# Mutational analysis of a minibinder against RsmD

RsmD of Mycoplasma phocimorsus is a 16S rRNA (guanine(966)-N(2))-methyltransferase. The site considered here consists of strands near the end of its chain, the neighboring loops and the C-terminal tail.

Target sequence: MIKIISGELRHRKLISHINKKIRPTQHRIREAIFNYLRFNENKKRFLDLFAGTGAMGIEAVSNGYEFVDFVEKGIDICNVIKQNIDLLKLKNVNLFCKDFLDYLYLTTETYSVIFIDPPYDDISAYNKSLNIIKNRSILEPEGIVIVETRRKKDINLDGYEILSEKNYGLTTIFYLTKSFNEI

Starting minibinder, 73 residues: MIEATIPYGDKKLILVYDPETKTQSLNGVQMPIIRLRKQLKEEAKKMTPAEQAGLVEERKAWQARVLEAYRAQ

The predicted pose of the binder on its target:
């Protein structure tokens, strides 16, 4: 069972999909991420790029992000996210039922925070996401990209600065921002 | 230690990254990278355009060396 940890929707329960291939962000990791983000004053737009259950994006709504976009390619999983959006009466959210590559090439939005958590063995998804976000200026100038990975040495950080790196057992959370390229 | 020195006028900014502790400092003061970036932007307001270009180039080169040190671990 997944509960919202903090913010306006605290203690609300999410509808979950029992899918052996879907692993939600751990409660402790979701808590740690939003604790880190409490110091981030720019709460404009949050992207949950590999949304899964949508817990991270919904947590962002609960913590006052003005707009939250969810990307998820699995149709059954998208239906669960849609049910939670309806159940919680979420406003200013968009659900994009498409592959992350298609979304990243299509979008004209810029994001203050982007969360990246593909299947841990899909190194290509990590690195393609980071590269496209950088090259298409999808991240706001002082925006934050958050990467959850068990393969930290395989992640290509070119063009990013590490704001913070936290380890939780085998899992690493990178907090990244775009390299300092202008004043 | 990974260092960069950025001169401007009669002053300088000294950036240091310690790959063992994964910490950084500006002119000897250890701080989170977010604060360091903010202070660099404030100091840049005191610079000529040529000095600002030098700051950007030195900072970019310094960050590339920081990433190389990270990968070597």
């Amino acid at each position: 069972m997944i509960k919202i940890i903090s913010g306006e929707l605290r203690h609300r329960k999410l509808i979950s999909h029992i899918n052996k291939k879907i692993r939600p962000t751990q409660h402790r990791i979701r808590e740690a991420i939003f604790n880190y983000l409490r110091f981030n004053e720019n709460k404009k737009r949050f992207l949950d790029l590999f949304a899964g259950t949508g817990a991270m994006g919904i947590e962002a709504v609960s913590n006052g992000y003005e707009f939250v976009d969810f990307v998820e390619k699995g149709i059954d999983i998208c239906n669960v996210i849609k049910q939670n959006i309806d159940l919680l009466k979420l406003k200013n959210v968009n659900l994009f039922c498409k592959d992350f590559l298609d979304y990243l090439y299509l979008t004209t939005e810029t994001y203050s925070v982007i969360f990246i958590d593909p299947p841990y063995d899909d190194i290509s998804a990590y690195n393609k996401s980071l590269n496209i976000i950088k090259n298409r200026s999808i991240l706001e100038p002082e925006g934050i990209v958050i990467v959850e990975t068990r393969r930290k040495k395989d992640i290509n950080l070119d063009g990013y600065e590490i704001l913070s790196e936290k380890n939780y057992g085998l899992t690493t959370i990178f907090y990244l921002t775009k390299s300092f390229n202008e004043i | 230690m990974i260092e960069a020195t950025i001169p401007y006028g009669d002053k300088k900014l000294i950036l240091v990254y310690d790959p063992e502790t994964k910490t950084q400092s500006l002119n000897g003061v250890q701080m989170p990278i977010i604060r360091l970036r903010k202070q660099l932007k404030e100091e840049a307001k005191k610079m000529t355009p040529a000095e600002q270009a030098g700051l950007v180039e030195e900072r970019k080169a310094w960050q590339a060396r920081v990433l190389e040190a990270y990968r070597a671990q």

All structures and effects described here come from computation, and none has been measured. Each design mutates the working design, the best sequence so far, and is compared with it. The starting binder cannot be placed reliably on the target.

## Design 1: K41->V + Q52->E + R59->E

Modeling suggests that K41->V + Q52->E + R59->E loosens binding relative to the starting sequence. The mutations remove a positive charge from binder helix 1 and make helix 2 more acidic, but neither sequence docks convincingly, so contacts cannot explain the loss.

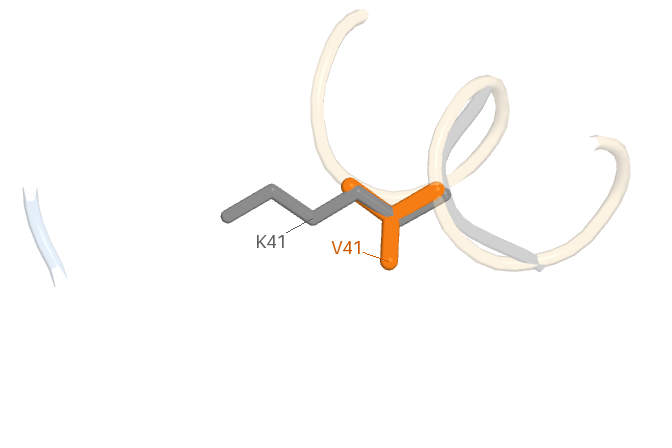
K41->V, with the old binder laid onto the new pose, the old side chain gray and the new one orange; target residues, blue in close-ups, are too distant to appear. Dashes in these pictures mark polar contacts in a single prediction; the discussion ignores those that don't recur across predictions.

## Design 2: V56->L + L67->M + Q73->T

The sequence containing V56->L + L67->M + Q73->T is predicted to bind about as tightly as before. These conservative changes in helix 2 and the binder's terminal loop leave its placement uncertain and are not kept.

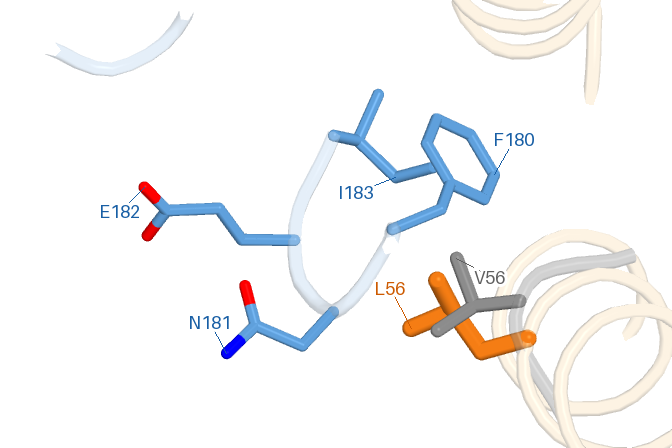
V56->L beside target F180, N181, E182 and I183.

## Design 3: K41->Y

Once K41->Y is in the sequence, affinity is expected to be lower. An aromatic ring replaces a charge on helix 1, again with no dependable contacts to interpret. The starting sequence remains the working design.

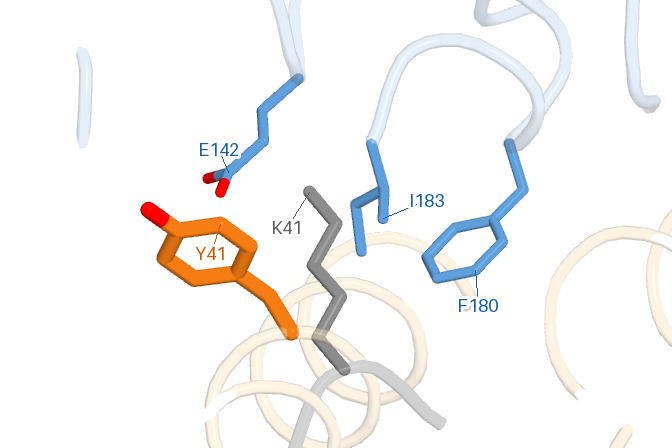
K41->Y with target E142, F180 and I183.

## Design 4: R59->Y

The R59->Y variant gains predicted affinity. The binder now adopts a credible pose, in which Y59 on helix 2 hydrogen-bonds to target E161 and lies against both E161 and F180. Tyrosine plausibly suits this spot because it offers a hydroxyl to the carboxylate and a ring to the phenylalanine. The mutation is carried forward.

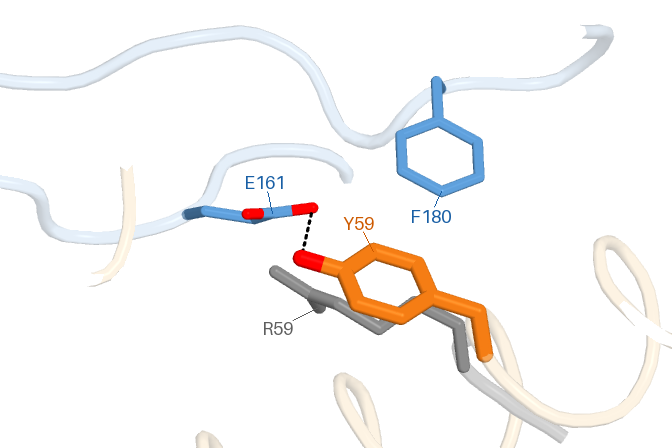
R59->Y with target E161 and F180.

## Design 5: A44->W

A44->W leaves the design a weaker binder in the model. On helix 1, alanine touches target I183, whereas tryptophan meets F180 and the pose shifts. Binder P32, R37 and K41 gain contacts with target F39, T177 and I183, respectively, while binder I34, L55 and V56 lose theirs with L163, I183 and E182. The rigid indole may be too bulky for the earlier arrangement, and alanine stays.

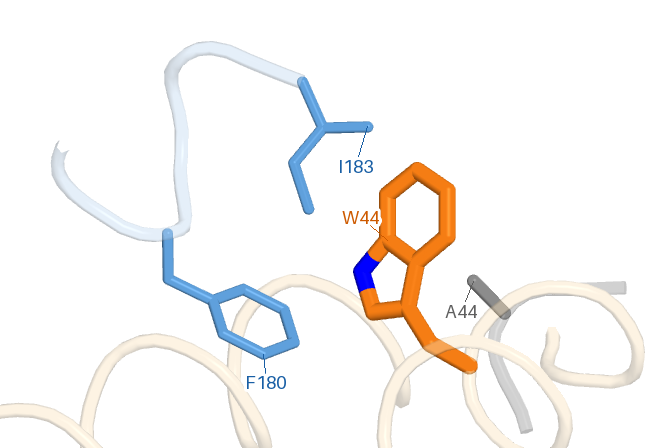
A44->W near target F180 and I183.

## Design 6: I34->M + A53->K + Q63->R

The modeled complex suggests that I34->M + A53->K + Q63->R tightens binding. On helix 1, M34 keeps isoleucine's contact with target L163 and also reaches E142 and T177. On helix 2, Q63 only rests against target E161, whereas R63 forms a salt bridge with it and hydrogen-bonds to the I162 backbone. Binder position 53 makes no lasting contact in either form.

The pose shifts, pairing binder R71 with target E165 and separating binder V56, L67 and Y70 from target E182, L157 and I162. Longer reach and complementary charge are both plausible causes, but no mutation is isolated. All three enter the working design.

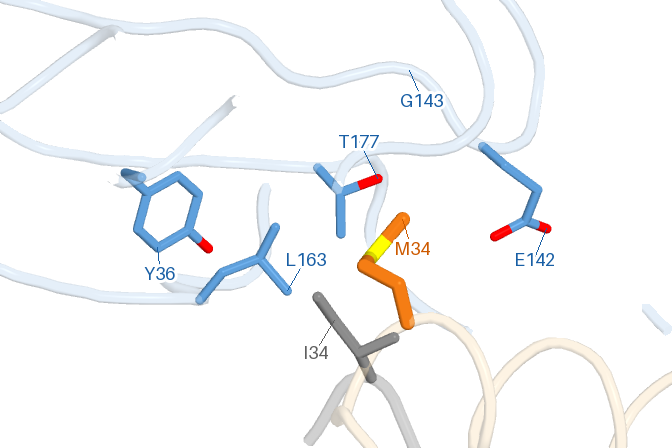
I34->M among target Y36, E142, G143, L163 and T177.

## Design 7: K41->Y

The sequence containing K41->Y binds with essentially unchanged predicted tightness in this background. Lysine forms a salt bridge with target E142 and touches F180; tyrosine gives up the bridge and lies against F180 and I183, while binder V56 loses its contact with I183. The gains and losses appear to cancel, and lysine stays.

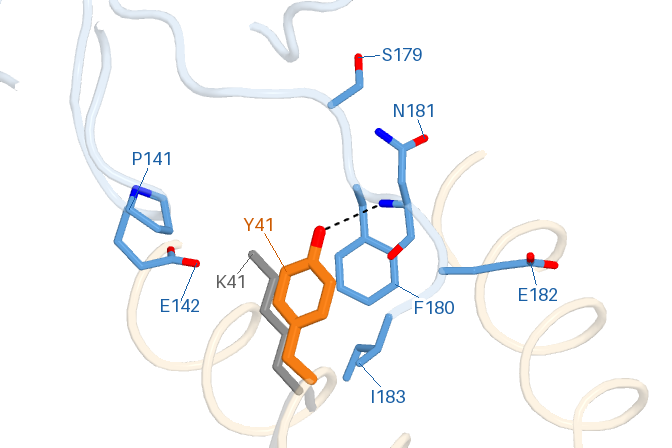
K41->Y with target P141, E142 and S179 through I183.

## Design 8: R35->Q

With R35->Q in the sequence, affinity is expected to be about the same. Glutamine on helix 1 loses the salt bridge to target E41 and finds no stable replacement, which suggests that this bridge contributes little. The working design is unchanged.

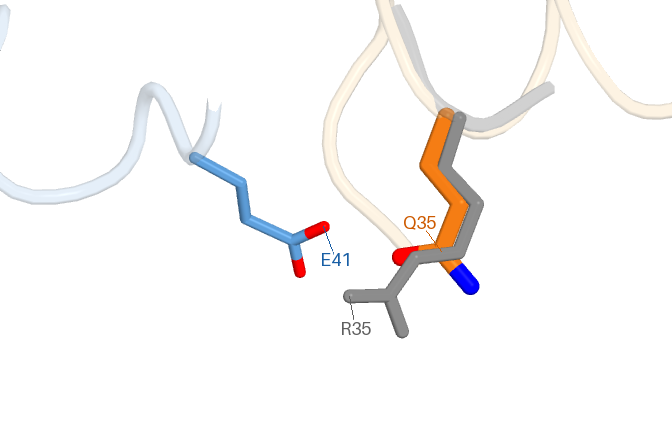
R35->Q opposite target E41.

## Design 9: K41->L + Y59->L + R63->W

The K41->L + Y59->L + R63->W variant loses a great deal of predicted affinity and is discarded. These hydrophobic replacements remove the groups that bridge to target E142 and E161, along with the tyrosine hydroxyl, and the binder no longer docks reliably. Lost polar pairing is a likely cause, though each mutation's share is unknown.

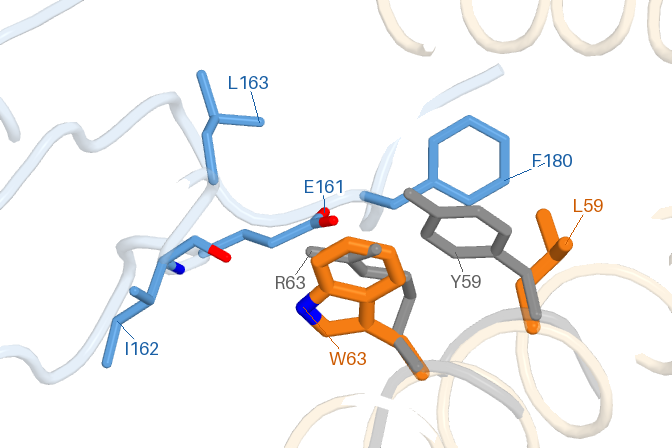
R63->W and Y59->L, laid onto the earlier design's pose, with target E161, I162, L163 and F180.

## Design 10: K41->E + R63->F + Y70->A

K41->E + R63->F + Y70->A yields a far weaker predicted binder, with no trustworthy pose, and is also discarded. Binder K41 and R63 no longer supply positive charges to target E142 and E161, and alanine cannot reproduce the hydrogen bond from Y70 to the target E165 backbone. The new glutamate may also repel E142, but these effects cannot be separated.

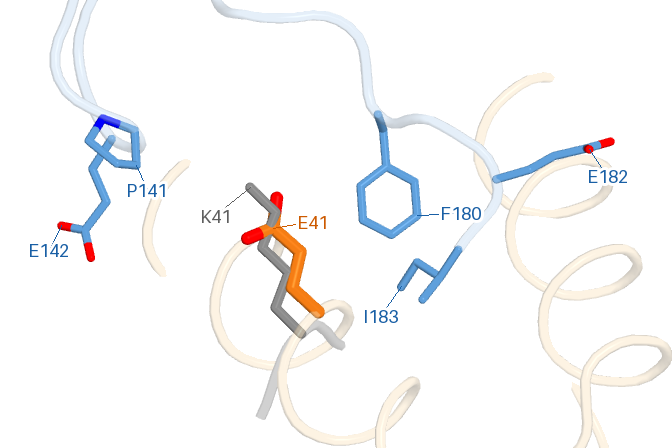
K41->E near target P141, E142, F180, E182 and I183.

## Design 11: K60->R

The modeled complex suggests that K60->R does not appreciably change binding. Either basic side chain hydrogen-bonds from helix 2 to target N181, so arginine seems to add nothing, and lysine is retained.

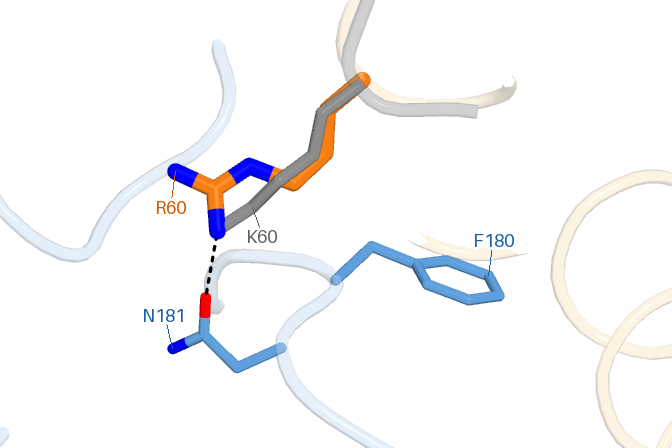
K60->R beside target F180 and N181.

## Design 12: Y59->N

The sequence containing Y59->N is predicted to bind far more loosely. This mutation alone costs the binder its defined pose. Asparagine can form hydrogen bonds, but it is probably too short to reach target E161 and has no ring to lay against F180. Binder Y59 stays.

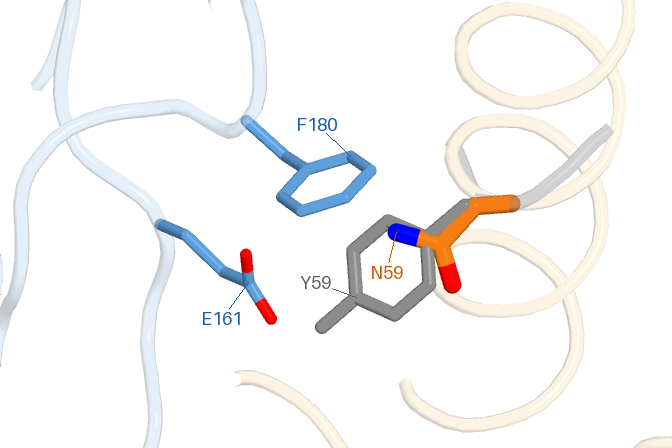
Y59->N, laid onto the earlier design's pose, with target E161 and F180.

## Design 13: Q52->R

Once Q52->R is introduced, computed affinity is roughly unchanged. Glutamine on helix 2 touches target I183, while arginine makes no persistent contact. This contact with the very end of the target appears dispensable, and the mutation is not adopted.

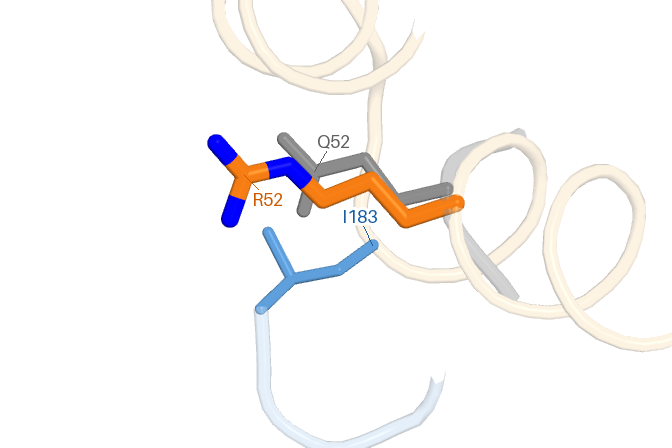
Q52->R near target I183.

## Design 14: R37->L + A44->F

The R37->L + A44->F variant loses much of its predicted affinity and cannot be placed reliably. In the working design, R37 on helix 1 lies against target E161, T177 and F180, forms a salt bridge with E161 and hydrogen-bonds to the K178 backbone. Leucine can make neither polar interaction. Phenylalanine may also crowd the spot where binder A44 meets target I183, so either mutation could be responsible. Neither is kept.

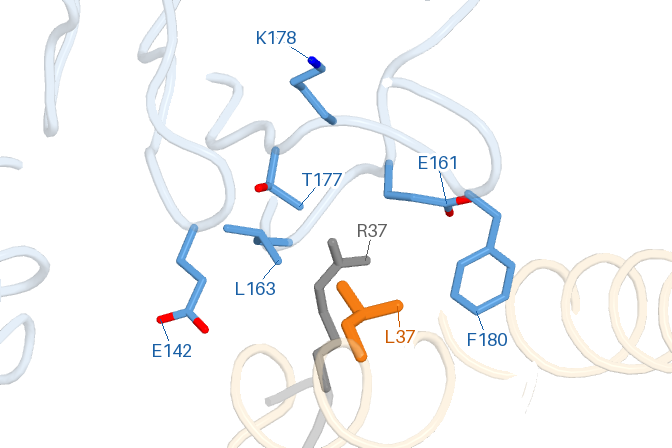
R37->L among target E142, E161, L163, T177, K178 and F180.

## Design 15: A44->M + Y70->E

A44->M + Y70->E makes the design a far stronger binder in the model. Where alanine touches only target I183, methionine extends along F180, E182 and I183. On helix 2, E70 gives up tyrosine's hydrogen bond to the target E165 backbone and has no steady partner. Binder K45 gains contact with target I183, V56 moves from I183 to E182, and K60 transfers its hydrogen bond from N181 to the F180 backbone.

Flexible methionine may fit the tail in a way that rigid aromatic rings do not, although its effect is not separated from that of Y70->E. Both mutations are carried forward.

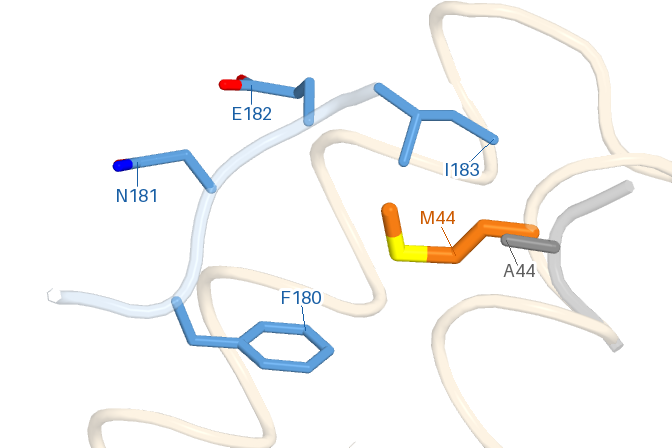
A44->M along target F180, N181, E182 and I183.

## Design 16: K41->Y

The modeled complex suggests that K41->Y tightens binding relative to this working design. Tyrosine again trades the salt bridge to target E142 for packing against F180 and I183, but here it also hydrogen-bonds to the N181 backbone. Binder R37 loses its contact with target F180. The mutation is unfavorable in design 3 and neutral in design 7, so its benefit probably depends on the tail contacts rearranged in design 15. It is kept.

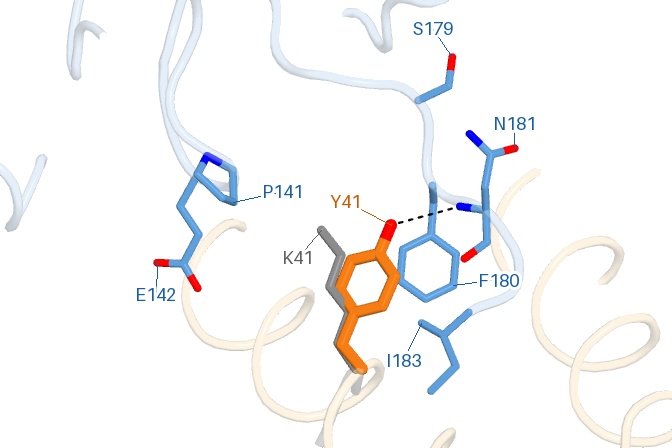
K41->Y with target P141, E142, S179, F180, N181 and I183.

## The final design and what the target favors

Design 16 is the best overall, with a confidently modeled interface and far stronger predicted binding than the start. It carries I34->M + K41->Y + A44->M + A53->K + R59->Y + Q63->R + Y70->E.

Final sequence: MIEATIPYGDKKLILVYDPETKTQSLNGVQMPIMRLRKQLYEEMKKMTPAEQKGLVEEYKAWRARVLEAERAQ

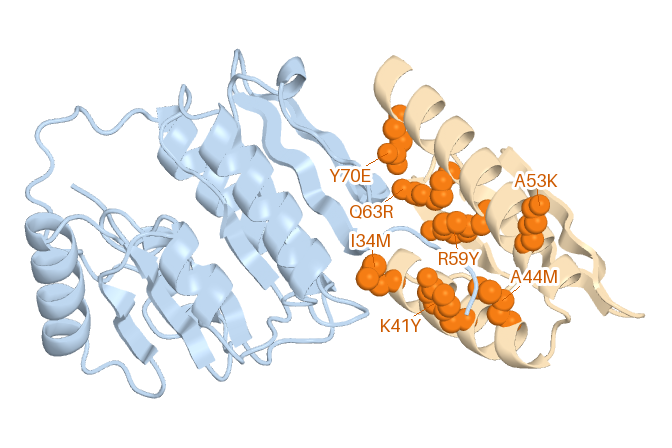
The final complex, with the target pale blue, the binder pale orange and side chains that differ from the start as orange spheres.

On the target's strands, the predictions favor surrounding E161 with arginines at binder positions 37 and 63, which also hydrogen-bond to the target backbone, and tyrosine at 59, the choice best supported by single mutations. Nearby, hydrophobic binder residues I33, M34 and L67 cover target L163 and I162, and binder R71 pairs with target E165.

At the tail, they favor enclosing target F180 and I183 with nonpolar and aromatic side chains: binder L40, L55 and V56, a flexible methionine at 44 and, in that setting, tyrosine at 41. Binder positions 35, 52 and 60 tolerate the substitutions tried. The predictions disfavor a short side chain at 59, tryptophan at 44 and, on the evidence of combined mutations only, phenylalanine at 44 or hydrophobic replacements for the arginines facing target E161.